Student: The target is ribosome-binding factor A from Thermoprotei.

Target sequence: MEKGILLNKLTRAEEALRKVVVPGYNIDVISSGIVSKLRISNDGRKLAVYLNFSSKEPACLFRRFISDTVWSTIAENIRDTLVNISLFDEVLVLDDSSESLLIQLE

Starting minibinder: SLLKKIRKLGKKALEIIGVLLKNGLPAKIRFYDENNDIEIEVDEEGIVSIKINGRTFEVPTESAEDAEEIIEEAFELVEEIIESQ

This is the structural model for those sequences.
Amino acid sequence: MEKGILLNKLTRAEEALRKVVVPGYNIDVISSGIVSKLRISNDGRKLAVYLNFSSKEPACLFRRFISDTVWSTIAENIRDTLVNISLFDEVLVLDDSSESLLIQLE
Amino acid sequence: SLLKKIRKLGKKALEIIGVLLKNGLPAKIRFYDENNDIEIEVDEEGIVSIKINGRTFEVPTESAEDAEEIIEEAFELVEEIIESQ
């Protein structure tokens, strides 16, 4: 397990997510602030993507305009994009503030 | 420049962080100017977080040595990002 590989995988995941657009808007999930953080497992095989789904932060006002059904679509699009780059065995999409699972890739 | 600070102080900062981690202490370093805000932190649980202008990467580690390696690689990543601006 090379440590530089872990950060490289995180950078590549972020780059891929910049291509994921919020349904109904012309903005990606990284630039919009919808994705709050990326955590990789120690062995590099698992990725957790945290979303500002239930955020109370005033600076994340964009989340207020996104309906519950759009959030599930966002989570699925994130999962699908990260499966396509073939870097991870498992991708979890979680709510950042509660750490509740929004979607799990098997 | 911020890049010169990171290059000049990074190795010394890594040595200090290494001492803190070997003693079971958390460590935090921050580099900033008017255009960038970079923070590298290792908490008491051994999770390395790298915050780059509002974006956060987290890497769990199992030892002080693992954390030092991640932080060294993080300095290199940060230099590449700043150079690309």
């Amino acid at each position: 397990m090379e440590k530089g590989i872990l950060l490289n995988k995180l950078t590549r995941a972020e780059e891929a997510l910049r291509k994921v657009v919020v349904p109904g808007y012309n903005i990606d999930v990284i630039s919009s602030g919808i994705v709050s953080k990326l955590r990789i497992s120690n062995d590099g095989r698992k990725l957790a993507v945290y979303l500002n789904f239930s955020s109370k932060e005033p600076a994340c006002l964009f989340r207020r305009f996104i309906s519950d059904t759009v959030w599930s679509t966002i989570a699925e699009n994130i999962r699908d994009t990260l499966v396509n780059i073939s870097l991870f065995d498992e991708v979890l999409v979680l709510d950042d503030s509660s750490e509740s699972l929004l979607i799990q890739l098997e | 420049s911020l890049l010169k600070k990171i290059r000049k102080l990074g190795k010394k900062a890594l040595e200090i962080i290494g001492v803190l981690l070997k003693n079971g202490l958390p460590a935090k370093i921050r580099f900033y100017d008017e255009n960038n805000d970079i923070e590298i932190e290792v908490d008491e649980e051994g999770i390395v977080s790298i915050k780059i202008n509002g974006r956060t990467f987290e890497v769990p580690t199992e030892s002080a040595e693992d954390a030092e390696e991640i932080i060294e690689e993080a300095f290199e990543l940060v230099e590449e990002i700043i150079e690309s601006q």

Tutor: All structures and changes in binding here are computed predictions, not measurements.

Student: How does the binder mutant E58R/V59A compare with the starting design, our reference?

Tutor: Its predicted affinity is far lower, and no reliable complex emerges. Both positions lie on the binder's fourth strand, which pairs with a target strand. Glu58 forms salt bridges with the target's Lys37 and Arg39, which arginine would probably repel. Alanine also shortens Val59's reach toward the target's Leu6 and Ile40.

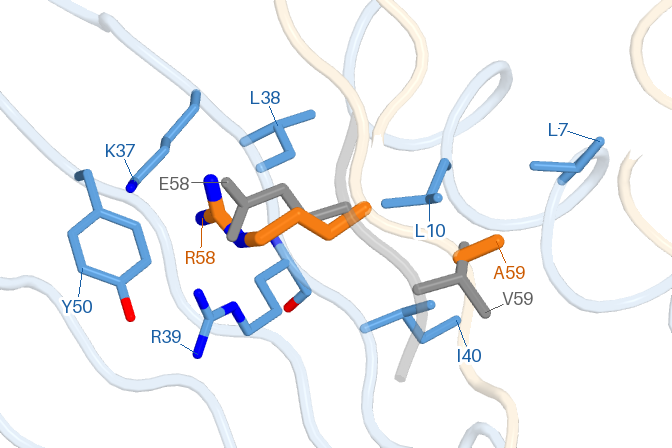
E58R/V59A is overlaid on the reference pose near target Lys37, Arg39 and Ile40, with old side chains gray, new ones orange and target residues blue. Only one of the repeated predictions is pictured each time, with dashes for its possible hydrogen bonds; some don't hold up in repeat predictions, and the text doesn't count them.

Student: What about T56W/I70D?

Tutor: It is far inferior by the score, with no dependable pose. Thr56 rests against the target's Lys37 and makes a backbone hydrogen bond with its Leu38. Ile70, on the binder's second helix, touches target Lys3. Aspartate there may disturb hydrophobic packing, but the two effects cannot be separated.

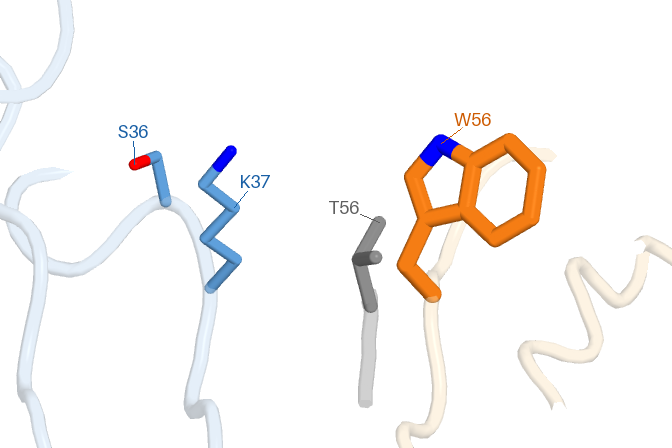
T56W is overlaid on the reference pose beside target Ser36 and Lys37.

Student: And I47Y/D66Y?

Tutor: Predicted affinity is lower. On the third strand, Tyr47 leans on the target's Arg39, which isoleucine only grazed. On the second helix, Tyr66 trades aspartate's salt bridge with target Lys3 for contact with Met1. Binder Pro60 gains contact with target Ile40 but loses its hydrogen bond to Asn42. The added packing apparently does not repay the lost polar bonds.

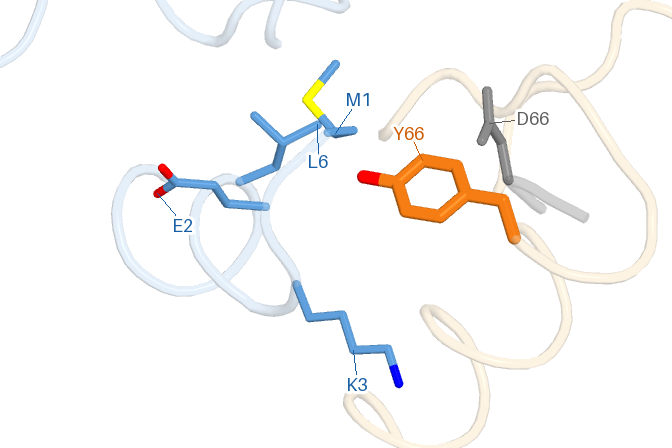
D66Y is shown with target Met1, Lys3 and Leu6.

Student: What happens with R55W/V59W?

Tutor: This mutant is greatly inferior by the score and cannot be placed reliably. Arg55, on the fourth strand, forms a salt bridge with the target's Glu14, though it also sits near the like-charged Arg18. Tryptophan gives up that bridge, and at 59 it may be too bulky for valine's niche.

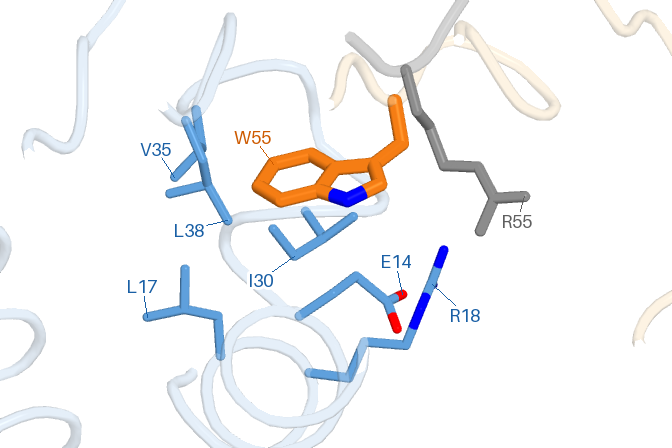
R55W is shown near target Glu14 and Arg18.

Student: How does E73Q/L77Q fare?

Tutor: Predicted affinity is much lower, and the binding geometry is uncertain. Both are on the second helix, where Glu73 touches the target's Lys3 and Gly4, and Leu77 just brushes its Thr11. These modest contacts hardly explain it, though losing a negative charge or weakening the binder's core could matter.

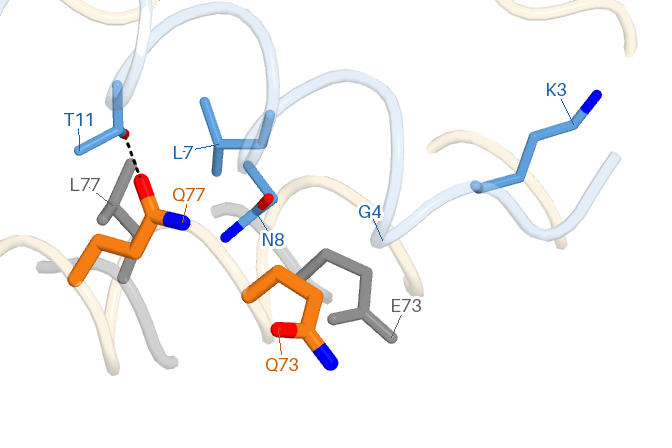
E73Q/L77Q is shown with target Lys3, Gly4 and Thr11.

Student: What does E58F/V59E do?

Tutor: By the score it is far inferior, with no convincing complex. The acid moves only one position, but neighbouring strand residues point opposite ways. It would leave the target's Lys37 and Arg39 to face the greasy Leu6 and Ile40, probably a poor exchange.

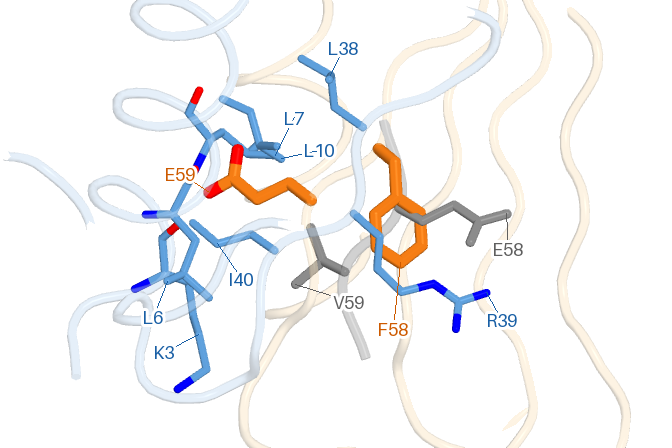
E58F/V59E is overlaid on the reference pose near target Leu6, Arg39 and Ile40.

Student: And T56V/E73D?

Tutor: Predicted affinity is higher, so this becomes the reference. Val56 keeps threonine's contact with target Lys37 and backbone bond to Leu38. The shorter Asp73 leaves target Lys3 and hydrogen-bonds to the backbone of Gly4, while binder Glu62, in a loop, eases away from target Asn42. The new bond could help, as could valine's preference for strands, but neither mutation is tested alone.

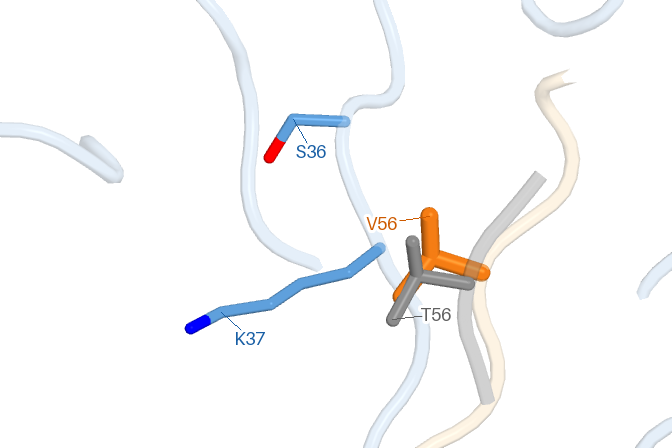
T56V is shown beside target Ser36 and Lys37.

Student: Building on that, what about F57K/E58L?

Tutor: It is inferior by the score, by a wide margin, and has no trustworthy pose. Phe57, on the fourth strand, nestles among the target's Leu10, Thr11, Glu14 and Leu38, between helix and strand. Lysine would bring a charge into that largely nonpolar site, while Leu58 cannot form glutamate's salt bridges.

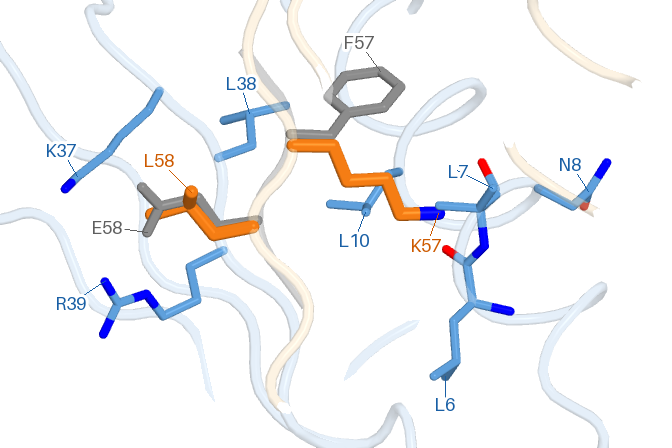
F57K/E58L is overlaid on the reference pose near target Leu10, Lys37 and Arg39.

Student: How about E58D/V59Y?

Tutor: Predicted affinity is far lower, with no settled arrangement. Aspartate keeps the charge but may be too short for the target's Lys37 and Arg39. Alternatively, tyrosine may crowd the spot where Val59 meets target Ile40.

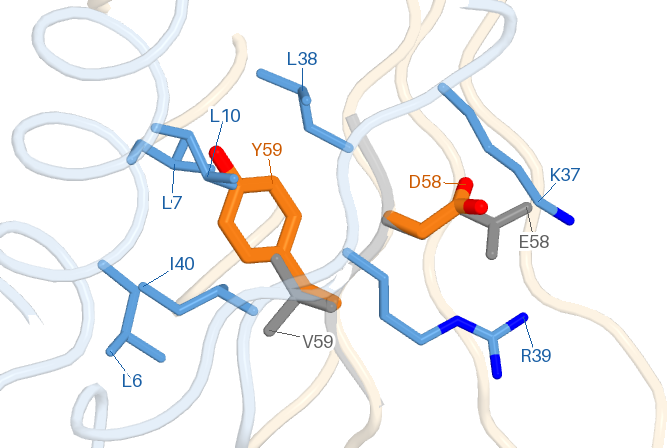
E58D/V59Y is overlaid on the reference pose near target Lys37, Arg39 and Ile40.

Student: What comes of R55H/V59K?

Tutor: The mutant is far inferior by the score and docks unreliably. Histidine, shorter and mostly neutral, is unlikely to replace arginine's salt bridge with target Glu14. Lys59 would put a charge against the target's hydrophobic Ile40.

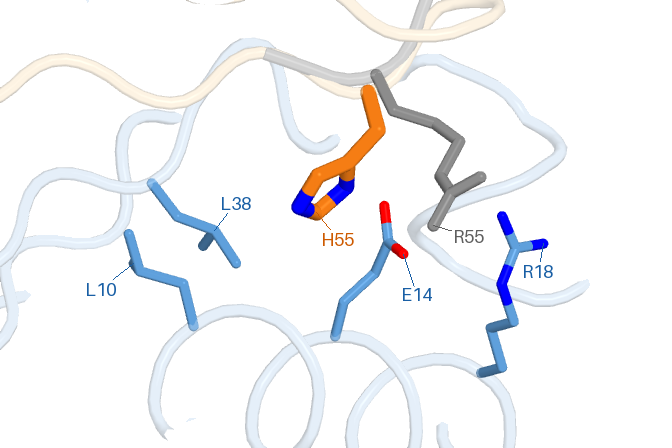
R55H is overlaid on the reference pose near target Glu14 and Arg18.

Student: And F57I/L77I?

Tutor: Predicted affinity is much lower, and the complex is poorly defined. Both residues stay hydrophobic, but isoleucine probably cannot fill the ring's space beside target Leu10 and Leu38. Leu77 rests on target Leu7 in this reference, so its change of shape may also count.

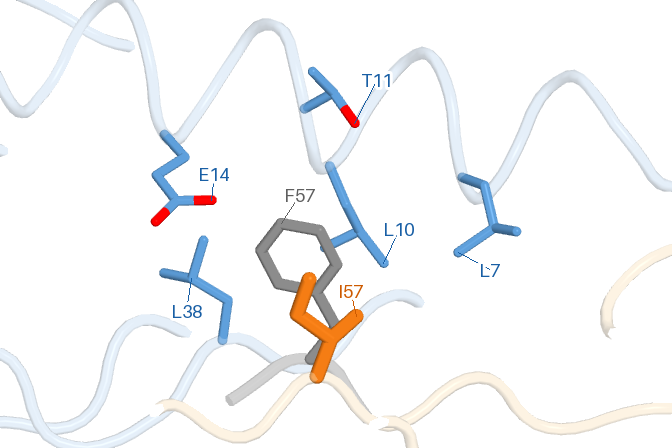
F57I is shown among target Leu10, Thr11, Glu14 and Leu38.

Student: Where does V56L/F57N land?

Tutor: It is greatly inferior by the score, with no credible pose. Leu56 could in principle keep valine's backbone bond to target Leu38. I suspect Asn57 more, since a small polar group replaces the ring lying against target Leu10 and Leu38.

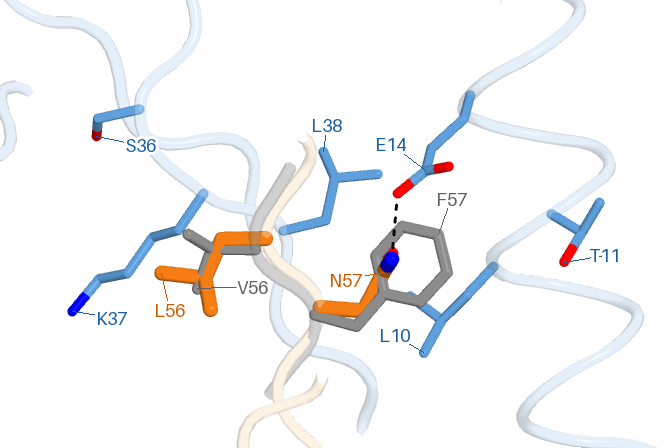
V56L/F57N is shown near target Leu10, Lys37 and Leu38.

Student: What about F57I/E62D?

Tutor: Predicted affinity is again far lower, and the placement is unresolved. Glu62 only skims the target's Asn42, so shortening it should cost little. With the same result for both Ile57 mutants, losing the aromatic ring is the likelier cause.

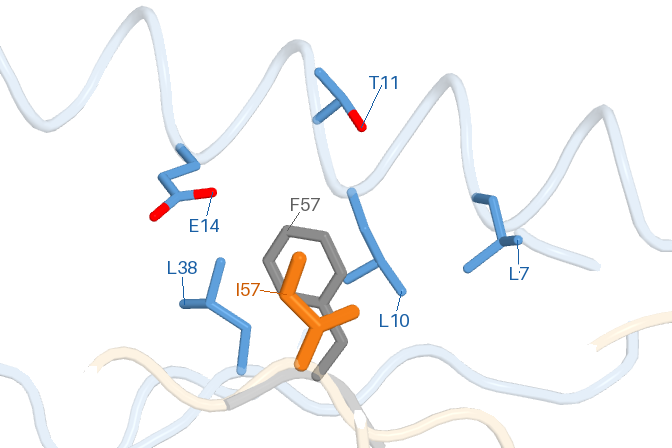
F57I is shown with target Leu7, Leu10 and Leu38.

Student: How does R55Y/I70K do?

Tutor: It is far inferior by the score, although a complex is predicted. Tyr55 lies against the target's Glu14, Ile30, Ser36 and Leu38, but the salt bridge is gone. Lys70, like isoleucine here, only grazes the target.

The interface also shifts. Binder Val56 gains a backbone bond to target Ser36, and Val59 moves from target Ile40 to Leu6 and Leu7. Phe57 loses target Thr11, and Asp73 stops packing against target Gly4. The new contacts seemingly cannot replace the old.

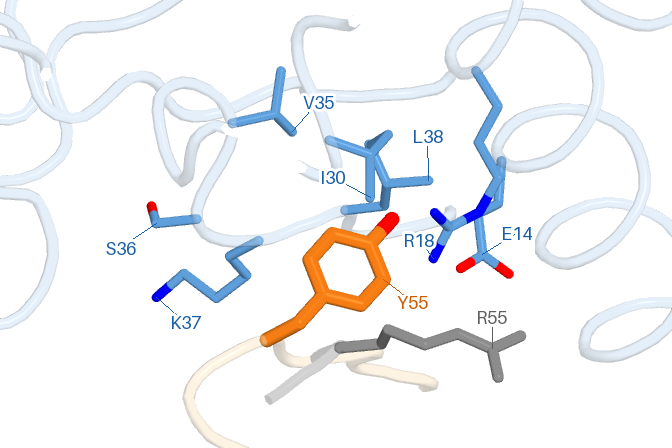
R55Y is shown with target Glu14, Ile30, Ser36 and Leu38.

Student: And D66E/I70D?

Tutor: Predicted affinity is much lower, with no reliable pose. In this reference Asp66 has no consistent target partner, and Ile70 only brushes target Leu6 and Leu7, so direct contacts explain little. Every charged replacement of Ile70 appears in a much poorer mutant, suggesting that it supports the binder's own packing.

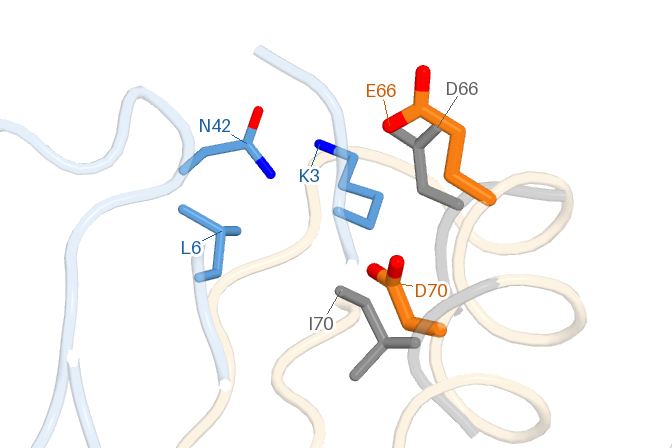
D66E/I70D is overlaid on the reference pose near target Lys3, Leu6 and Asn42.

Student: What does I47L/E58Y give?

Tutor: By the score it is far inferior, and its position on the target is uncertain. Ile47 scarcely reaches target Arg39, and leucine is a mild substitution. Tyr58 more plausibly does the damage by removing the salt bridges to target Lys37 and Arg39.

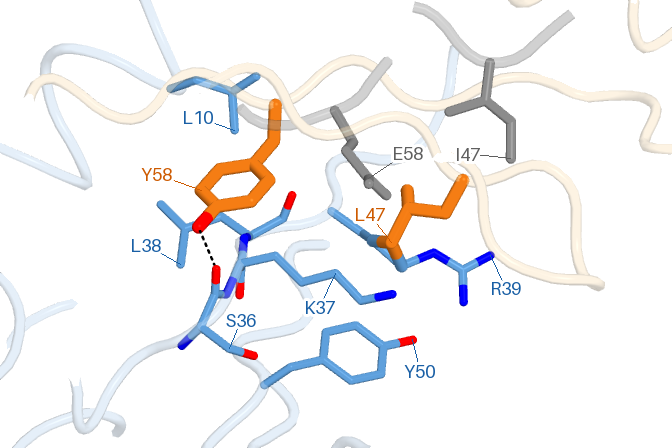
I47L/E58Y is shown near target Lys37, Leu38 and Arg39.

Student: How about V56W/D73Y?

Tutor: Predicted affinity is lower. Trp56 retains the contacts with target Lys37 and Leu38, so this position can accommodate bulk. Tyr73 touches target Lys3 and Gly4, and swaps the hydrogen bond to Gly4 for one to Glu2. Binder Val59 gains target Leu6, while Pro60 and Glu62 settle against target Asn42. Those gains leave the decline unexplained, though losing Asp73's charge and backbone bond may contribute.

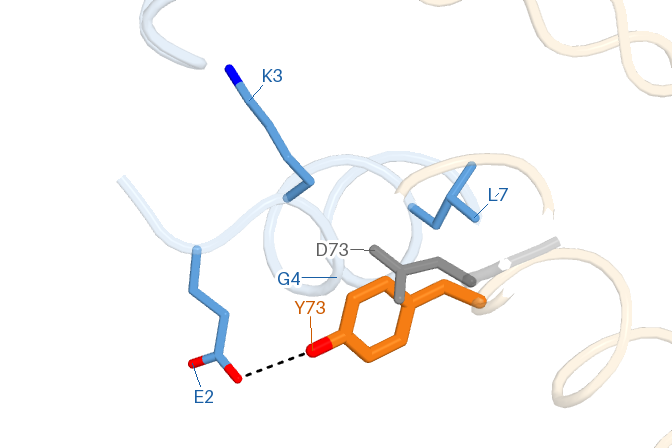
D73Y is shown with target Glu2, Lys3 and Gly4.

Student: And F57W/P60E?

Tutor: It is superior by the score and becomes the reference. Trp57 meets the same target residues as phenylalanine, perhaps filling the site better. Pro60, at the end of the fourth strand, touched target Arg39 and hydrogen-bonded to Asn42. Glu60 loses that bond but lies against Arg39, Ser41 and Asn42, and makes a backbone bond with target Ile40. Unlike proline, it has a backbone NH, which may extend the strand pairing.

Binder Glu62, Ile70 and Asp73 also gain contact with target Asn42, Leu6 and Leu7, respectively. Either mutation, or both, could account for the improvement.

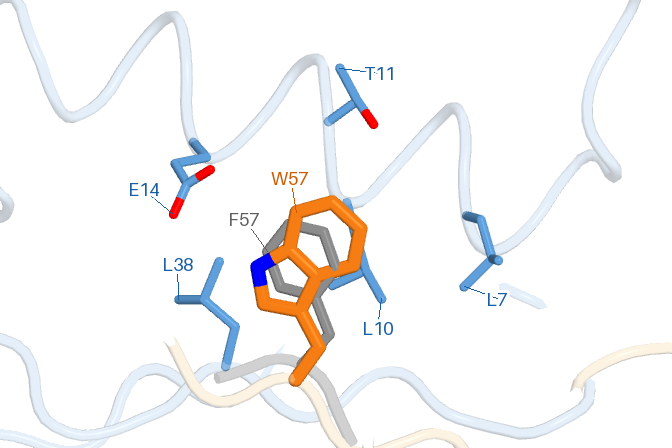
F57W is shown among target Leu10, Thr11, Glu14 and Leu38.

Student: Which design is best overall?

Tutor: The one carrying T56V/F57W/P60E/E73D, with far higher predicted affinity than the start and a confidently modelled interface.

Final sequence: SLLKKIRKLGKKALEIIGVLLKNGLPAKIRFYDENNDIEIEVDEEGIVSIKINGRVWEVETESAEDAEEIIEDAFELVEEIIESQ

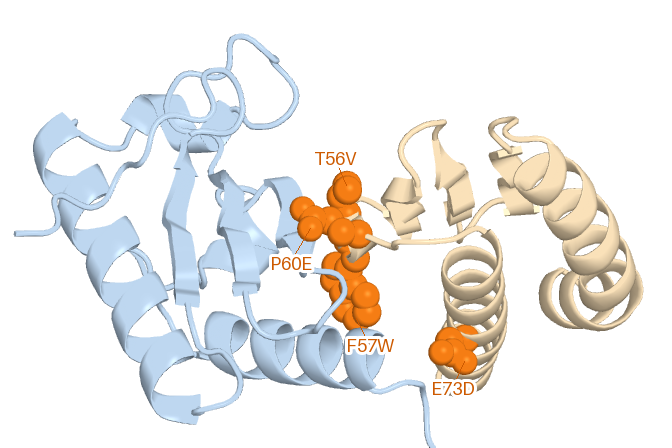
The whole final complex shows the target in pale blue, the binder in pale orange and the mutated side chains as orange spheres.

Student: So what does this target want from a binder?

Tutor: The predictions favor a strand whose backbone pairs with target Leu38 and Ile40. On one face, they favor a large aromatic at binder position 57, against target Leu10 and Leu38, and a compact hydrophobic valine at 59, against Leu6 and Ile40. On the other, they favor glutamate at 58 for target Lys37 and Arg39, with valine at 56 and glutamate at 60 in the best design.

Around that strand, they favor Arg55 for target Glu14, hydrophobic Ile50 and Ile70 against the target helix, and Asp73 near that helix's start. In the final model, binder Glu62 also hydrogen-bonds to target Asn42, and Glu80 forms a salt bridge with target Lys3.

They argue against removing the ring at 57, giving up the salt bridges at 55 or 58, resizing Val59, or putting charge at 59 or 70. Since the mutations all come in pairs, these preferences for individual positions remain inferences.